The target is a YtkA-like domain-containing protein from Bacillaceae, and the binder is an antibody Fv.

Target sequence: MKIVNRKSFNTWMIILIFCLTGCAANGKETPEIVKADIKLPETLASNQEIIFKVKLTQGNDSVEDADEVTFEIWKANEKEKAVLIEASHDKNGIYKARSSLEAEGVYFIQTHVTARDMHVMPKQQFAVGNVTEDELKAAEEAGEKEKSADMSGKHH

Starting design: VH: EVQLVESGGGLVQPGGSLKLSCAASGFLFSFIRMNWVRQAPGKGLEWVARIRYKLLSYDTYYADSVKDRFTISRDDSKNTAYLQMNNLKTEDTAVYYCARIGRISASGAKYWGQGTLVTVSS VL: QTVVTQEPSLTVSPGGTVTLTCGSSTGAVTEDNEANWVQQKPGQAPRGLIGSTSLRISGTPARFSGSLLGGKAALTLSGVQPEDEAEYYCLLNYNNLFVFGGGTKLTVL

Computed backbone of the complex, before any changes:
Amino acid sequence: MKIVNRKSFNTWMIILIFCLTGCAANGKETPEIVKADIKLPETLASNQEIIFKVKLTQGNDSVEDADEVTFEIWKANEKEKAVLIEASHDKNGIYKARSSLEAEGVYFIQTHVTARDMHVMPKQQFAVGNVTEDELKAAEEAGEKEKSADMSGKHH
Amino acid sequence: EVQLVESGGGLVQPGGSLKLSCAASGFLFSFIRMNWVRQAPGKGLEWVARIRYKLLSYDTYYADSVKDRFTISRDDSKNTAYLQMNNLKTEDTAVYYCARIGRISASGAKYWGQGTLVTVSS
Amino acid sequence: QTVVTQEPSLTVSPGGTVTLTCGSSTGAVTEDNEANWVQQKPGQAPRGLIGSTSLRISGTPARFSGSLLGGKAALTLSGVQPEDEAEYYCLLNYNNLFVFGGGTKLTVL
Repeated sequence: MKIVNRKSFNTWMIILIFCLTGCAANGKETPEIVKADIKLPETLASNQEIIFKVKLTQGNDSVEDADEVTFEIWKANEKEKAVLIEASHDKNGIYKARSSLEAEGVYFIQTHVTARDMHVMPKQQFAVGNVTEDELKAAEEAGEKEKSADMSGKHH
Repeated sequence: EVQLVESGGGLVQPGGSLKLSCAASGFLFSFIRMNWVRQAPGKGLEWVARIRYKLLSYDTYYADSVKDRFTISRDDSKNTAYLQMNNLKTEDTAVYYCARIGRISASGAKYWGQGTLVTVSS
Repeated sequence: QTVVTQEPSLTVSPGGTVTLTCGSSTGAVTEDNEANWVQQKPGQAPRGLIGSTSLRISGTPARFSGSLLGGKAALTLSGVQPEDEAEYYCLLNYNNLFVFGGGTKLTVL
């Protein structure tokens, strides 16, 4: 027979004591955060096939079973024209996708990763073709403006 | 613990409508694509519909056999996917499962719900 | 239209090795088709075994392996056990449209 009439009080007290003792005795560890390390070639050219890669790890473990890996890629100041490219697992926690970029300039890549009950979205700047220092500075400003727009709650 | 629980099945006449629900728990539902799969009695599995998540504009995809009659949807605030079925035909009689399919996921990909039976009979 | 083809039935002895195949009417099966293998025993809900061609889903016994073989997806069982007697479905992704094969009934004798 279950003790229903006092389950919430007495059971709660007993569970608290057991939980505190068990947690302390077991030395439970918080799961490490999934790390997504975006891998870009040193040189990128317009209108050439680019292989975008990301390495996923959790502690010493290669994460080969991610639920979702999608690259979001846009030219600076043109996030509304971003392309979304779904990545496939290659091996050893490396996920890749193929694409090409028509225009030279500074770009952003943001990797949307869902894995191990976590969602992480690292973002990185990269260049296609020969870019000037003025273009690099303008892209840095565009990255900050895009952060502000994301904070404003605009959606879709 | 990952759970997918289908509901809303029943007996309906040809031409009728039903709405199925898939209540999800134990995973980050709002970042996961959801699918419906059906199995007619004594037959194999048939993929029915898929809905992507918010980043991918909630895009929907349908098997030709159900296109324009069925609508997949989701409510991320309720961790629930739906299948609205209209103009039902006898060949729609099946057990309907919701599932995380296609791209492998650690906890969700190995579990299917127990299914909900839809019977279309005059 | 798109048809995914599997052997209707196969028989294997306990401890033996068997390979199930999954072919596509559109051409060779590649990694982009993200082949999934699903097991179903009578009266039970389906259970995923393999995804992304070769990735064992958590809880899948090590005797199951997935690969691409001769332009098809393949599920290889090494050291087959009596409890592996089931129907096995492959599932191929065609740019977010999915197609199941007809299933292979595996008999363990």

Numbering runs sequentially along each chain, and binder residues are marked VH or VL. The site lies mostly on strands, where target Asp67, Glu68 and Glu86 form an acidic patch beside Thr70, Leu84, His112, Thr114 and His119. All structures and binding effects here are predicted rather than measured, and may be mistaken. Each variant is built on the incumbent, the best design so far.

## VH L28F

Relative to the starting design, VH L28F is predicted to weaken association greatly. In CDR-H1, VH Leu28 rests against target Asp117 and Met118. The phenylalanine variant cannot be placed reliably on the target, perhaps because a rigid ring fits poorly where the smaller leucine sits.

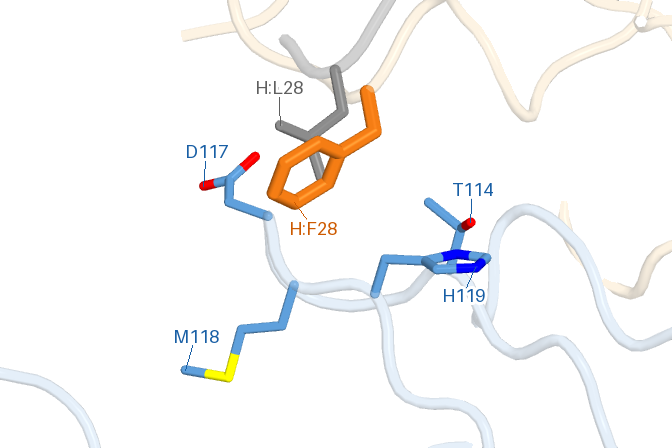
VH L28F near target Asp117 and Met118, with the old side chain gray, the new one orange and target residues blue. In every panel, a dashed line is a polar contact in that particular model; the discussion ignores those that don't recur across predictions.

## VH F27K, F31L, R100W

In the VH F27K, F31L, R100W variant, predicted recognition is far poorer than in the incumbent. VH Phe27 only grazes target Asp117, but VH Phe31 lies against target Thr114 and His119, and VH Arg100 forms a salt bridge with target Asp67. No dependable complex emerges. Losing the Phe31 ring or the charge pair could each be responsible.

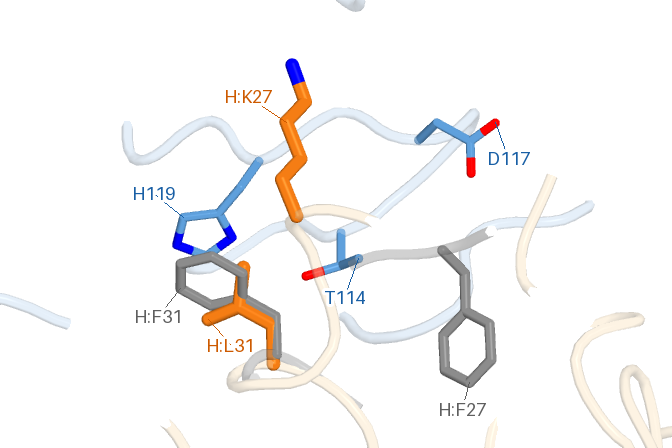
VH F31L and F27K with target Thr114, Asp117 and His119.

## VH L56E

The binder bearing VH L56E is expected to stick far worse than the incumbent. In CDR-H2, VH Leu56 contacts target Leu84, whereas the variant's position is unresolved. Glutamate probably gives up that hydrophobic contact while bringing negative charge toward an acidic surface.

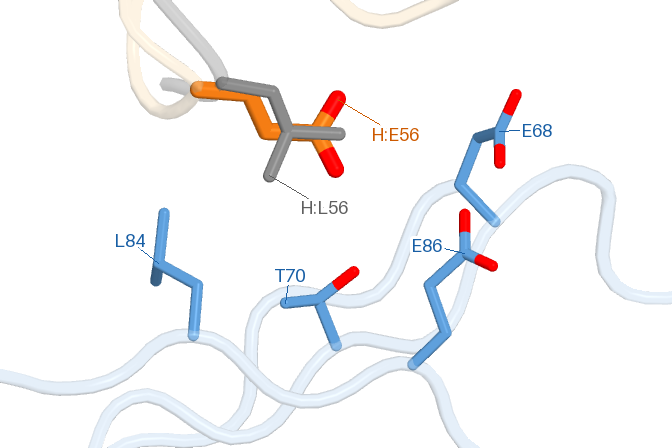
VH L56E with target Glu68, Thr70, Leu84 and Glu86.

## VH L56V, A106I, S107W

Taken together, VH L56V, A106I and S107W are predicted to disfavor binding strongly. Valine shortens the side chain that meets target Leu84. In CDR-H3, VH Ala106 brushes target Asp65 and VH Ser107 has no lasting contact, so larger residues might crowd the loop. Without a trustworthy bound structure, the cause stays open.

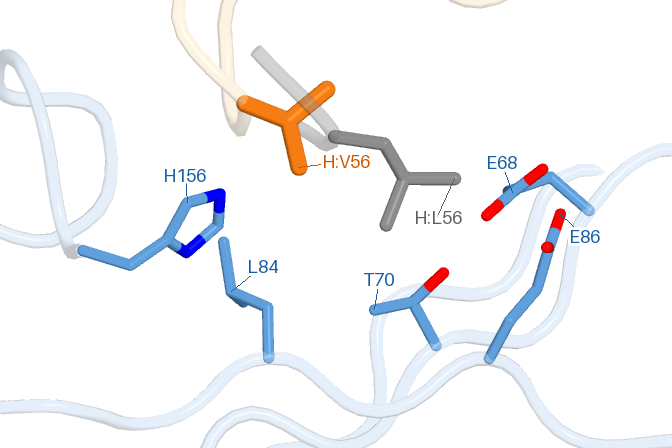
VH L56V with target Glu68, Thr70, Leu84 and Glu86.

## VH F27L, R33Y, R103F

Compared with the incumbent, VH F27L, R33Y and R103F weaken the modelled association. VH Arg33 forms salt bridges with target Glu68 and Glu86, while tyrosine leans on the first and hydrogen-bonds to the second. VH Phe103 loses the arginine's hydrogen bond to the backbone of target Ala87, and VH Leu27 makes no stable contact. New backbone hydrogen bonds at target Asp67 and His89 apparently fail to compensate.

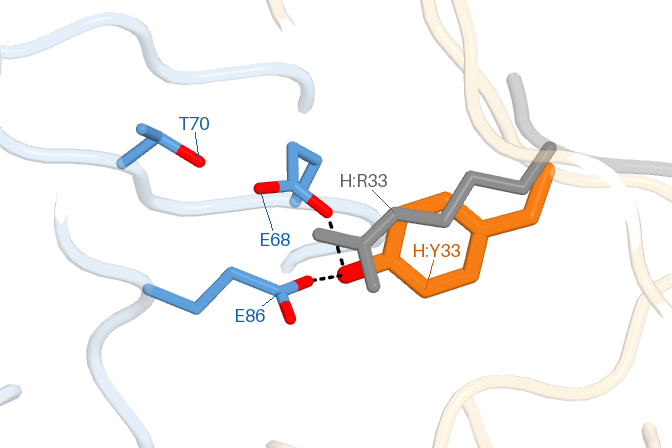
VH R33Y with target Glu68, Thr70 and Glu86.

## VH F27P

In the VH F27P variant, computed recognition is poorer than in the incumbent. Position 27 itself loses only a marginal touch on target Asp117, but VH Phe31 also leaves target Thr114 and VH Ile32 leaves target Asp67. This suggests that proline reshapes CDR-H1 and displaces the residues that do the packing.

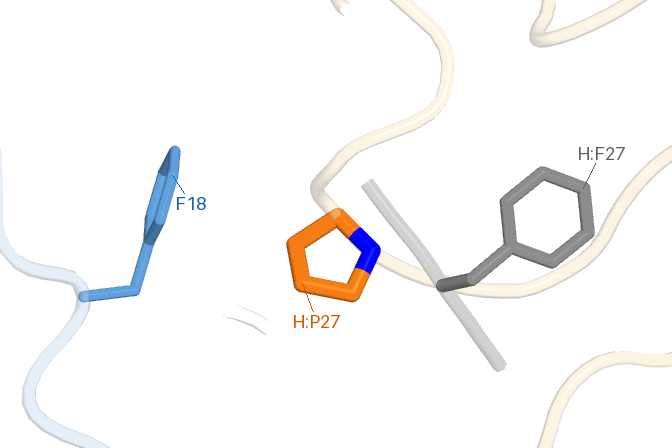
VH F27P with target Phe18, the old binder laid onto the new pose.

## VH I32F, R52H, R103N

The binder carrying VH I32F, R52H and R103N is predicted to hold the target far less well than the incumbent. Beforehand, VH Ile32 sits against target Asp67, VH Arg52 pairs with target Glu86, and VH Arg103 bonds to the backbone of target Ala87. The variant has no convincing binding mode. Removing arginines from an acidic interface is a plausible cause, as is the added bulk at VH position 32.

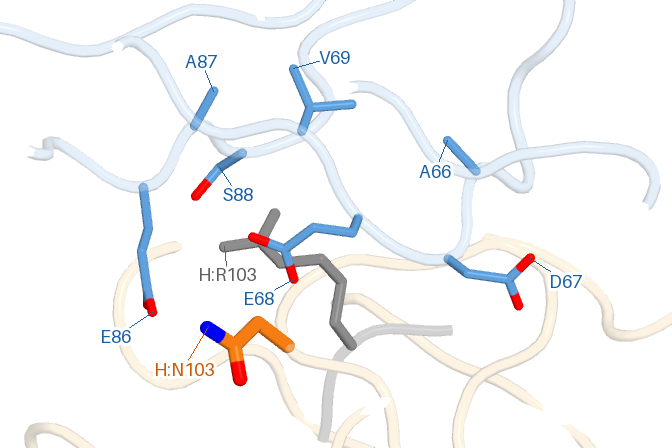
VH R103N with target Glu86, Ala87 and Ser88, the variant laid onto the earlier design's pose.

## VH F31N

On its own, VH F31N is predicted to disfavor binding sharply. The VH Phe31 ring covers target Thr114 and His119, and with asparagine the complex becomes uncertain. A small polar amide probably cannot replace that broad packing surface.

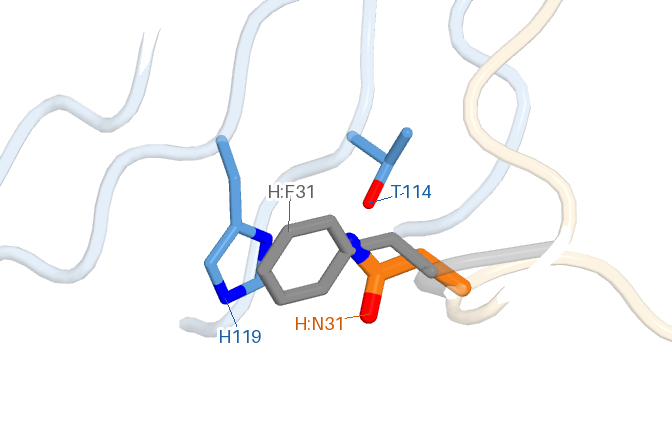
VH F31N with target Thr114 and His119.

## VH Y53K, I104H, S105K

Relative to the incumbent, VH Y53K, I104H and S105K greatly weaken the computed association. VH Tyr53 lies against target Glu68, while VH Ile104 and Ser105 skim the target around Ala66 and Asp67. No reliable arrangement shows which substitution matters, but adding positive charge near this acidic site is evidently not enough. The starting design remains the incumbent.

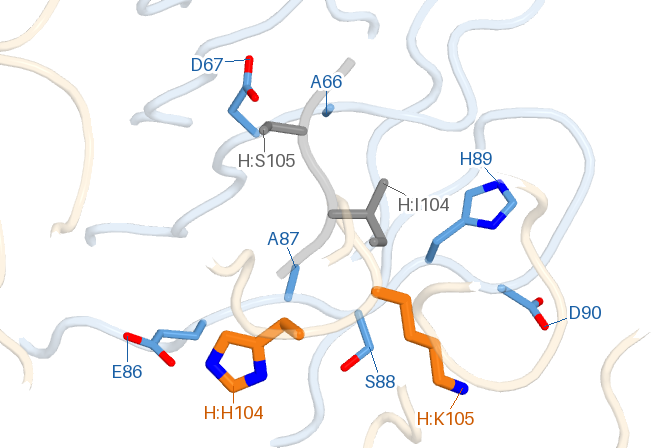
VH I104H and S105K with target Ala66, Asp67 and Glu86 to Asp90, the variant laid onto the earlier design's pose.

## VH L56Y

In the VH L56Y variant, predicted recognition improves over the incumbent. Where leucine meets only target Leu84, tyrosine keeps that contact, extends over target Thr70 and Glu86, and hydrogen-bonds to target Glu68 and Thr70. An uncharged ring with a hydroxyl seems to suit this mixed surface, offering polar bonds without the repulsion expected of glutamate. The substitution is carried forward.

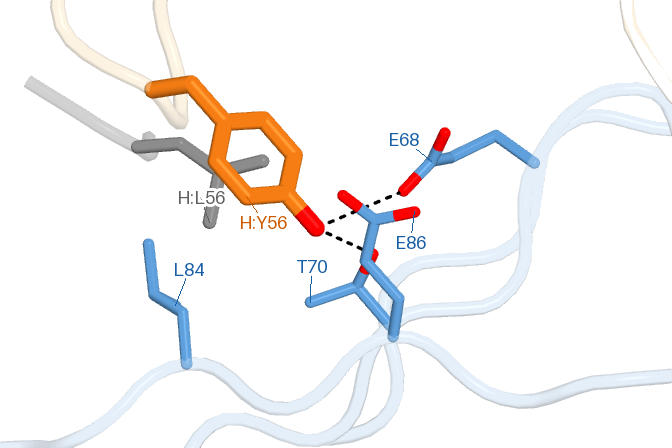
VH L56Y with target Glu68, Thr70, Leu84 and Glu86.

## VL E34H

The binder bearing VL E34H is expected to stick better than the incumbent. This CDR-L1 position only grazes target Ser88 before and after, so its direct contacts do not explain the result. Elsewhere, VH Ile104 settles against target Glu86 and Ala87, and VH Arg33 against target Glu68, while VH Arg52 loses its salt bridge and VH Arg103 its backbone bond. Removing a negative charge near the acidic patch may help. VL E34H joins VH L56Y in the incumbent.

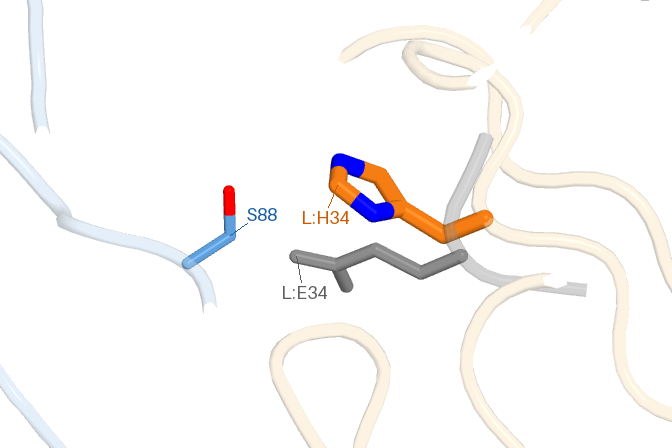
VL E34H with target Ser88.

## VH R33Y, L55I, S107K

As a set, VH R33Y, L55I and S107K are predicted to disfavor binding strongly. VH Tyr33 replaces the salt bridges to target Glu68 and Glu86 with hydrogen bonds. VH Ile55 retains target Leu84 and His112 but loses Thr70, and VH Lys107 gives up the serine's bond to the backbone of target Ala66. VH Ile104 also lifts off target Glu86 to Ser88, although VH Arg52 and Arg103 regain their earlier bonds.

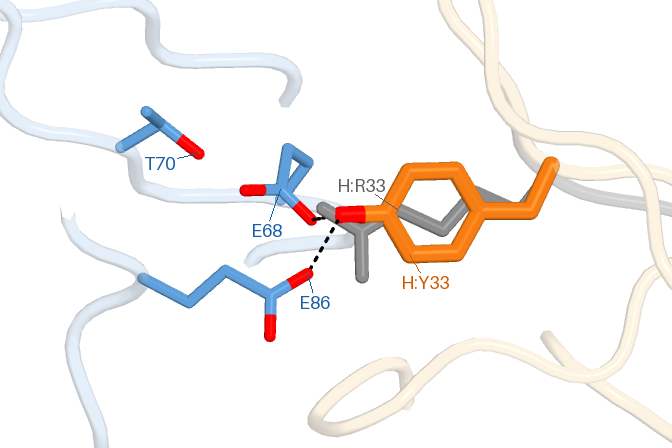
VH R33Y with target Glu68, Thr70 and Glu86.

## VH R33Y

Against the incumbent, VH R33Y alone weakens the modelled association. Hydrogen bonds again replace the salt bridges to target Glu68 and Glu86. VH Arg52 recovers target Glu86, but VH Ile104 loses its backbone pairing with target His89 and VH Ser105 leaves target Tyr95, suggesting that the ring disturbs CDR-H3. The setback is smaller than the previous one, so VH L55I, S107K or both probably add harm there.

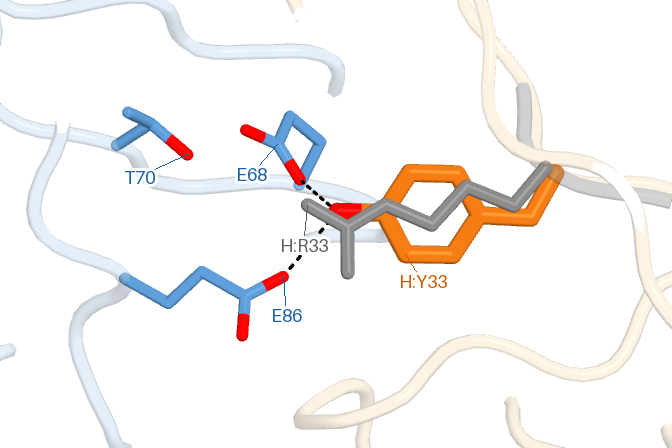
VH R33Y beside target Glu68, Thr70 and Glu86.

## VH R33S, G102T, S107A

In the VH R33S, G102T, S107A variant, computed recognition is better than in the incumbent. VH Ser33 gives up the arginine's salt bridges but hydrogen-bonds to target Glu68 through both backbone and side chain. VH Thr102 bonds to the backbone of target Asp67, where glycine has no lasting contact, and VH Ala107 trades a bond to target Ala66 for packing against Asp65.

VH Arg52 now pairs with both target Glu68 and Glu86, and VH Tyr53 reaches target His119. Serine may leave room for this arrangement where tyrosine does not, though no single substitution can be credited. All three are carried forward.

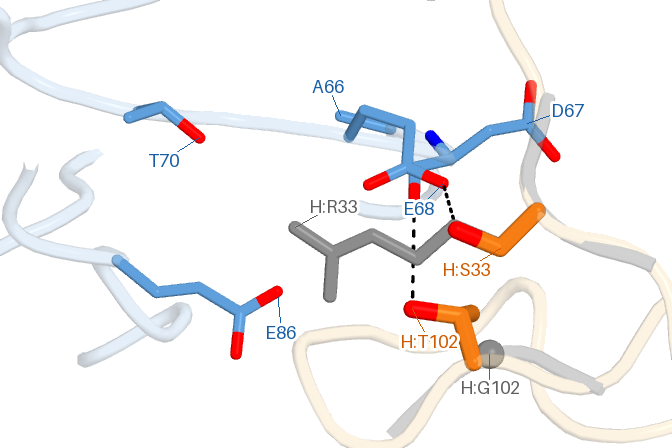
VH R33S and G102T with target Asp67, Glu68 and Glu86.

## VH R52N, L55P, R100K

The binder with VH R52N, L55P and R100K is predicted to stick far worse than the incumbent. VH Asn52 loses the salt bridges to target Glu68 and Glu86, and VH Pro55 leaves target Thr70 and scarcely reaches Leu84 and His112. VH Lys100 preserves the salt bridge to target Asp67, so the CDR-H2 substitutions are the likelier cause, although VH Thr102 also loses its backbone bond.

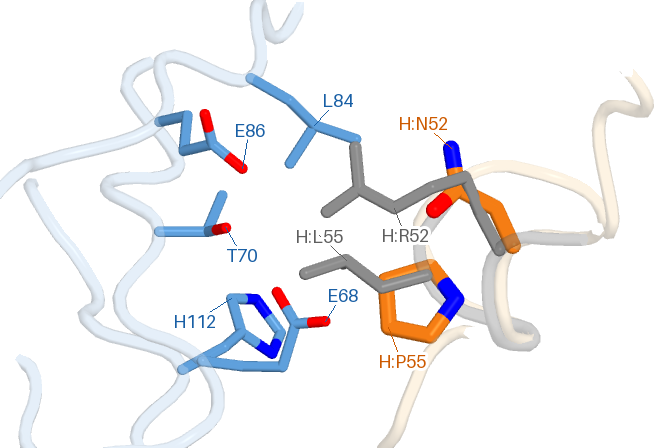
VH L55P and R52N with target Glu68, Thr70, Leu84, Glu86 and His112.

## What the predictions favor

The best design carries VH R33S, L56Y, G102T and S107A with VL E34H. It is predicted to bind far better than the start, with a confidently modelled interface.

Final design: VH: EVQLVESGGGLVQPGGSLKLSCAASGFLFSFISMNWVRQAPGKGLEWVARIRYKLYSYDTYYADSVKDRFTISRDDSKNTAYLQMNNLKTEDTAVYYCARITRISAAGAKYWGQGTLVTVSS VL: QTVVTQEPSLTVSPGGTVTLTCGSSTGAVTEDNHANWVQQKPGQAPRGLIGSTSLRISGTPARFSGSLLGGKAALTLSGVQPEDEAEYYCLLNYNNLFVFGGGTKLTVL

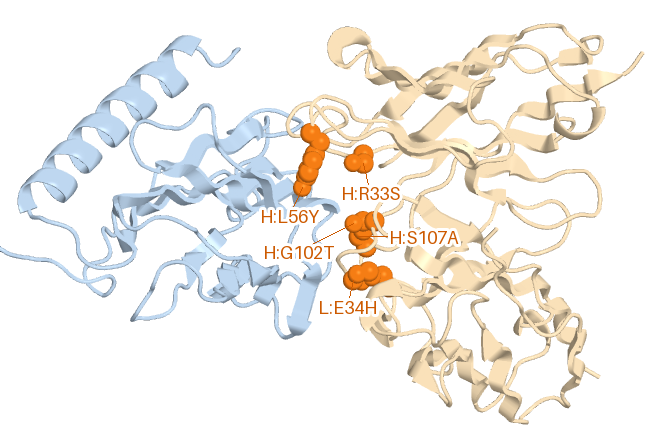
The final complex, with the target pale blue, the binder pale orange and side chains that differ from the start as orange spheres.

The predictions favor precisely placed positive charge: VH Arg52 against target Glu68 and Glu86, VH Arg100 against target Asp67, and VH Arg103 against target Glu86. Small residues accompany them, with hydrogen bonds from VH Ser33 and Thr102 and packing from VH Ala107. VH Ile104 and Ala106 pair backbone to backbone with target His89 and Glu64, respectively.

Around the acidic patch, the models favor leucines at VH 28 for target Asp117 and Met118, and at VH 55 for target Thr70, Leu84 and His112. Aromatic rings fit at VH 31 and 53, near target His119, and tyrosine at VH 56 combines packing with hydrogen bonding.

They argue against glutamate at VH 56 or VL 34, phenylalanine at VH 28, tyrosine at VH 33, asparagine at VH 31 and proline at VH 27. Bulky residues at VH 107 also look unfavorable, though that evidence comes only from combined substitutions.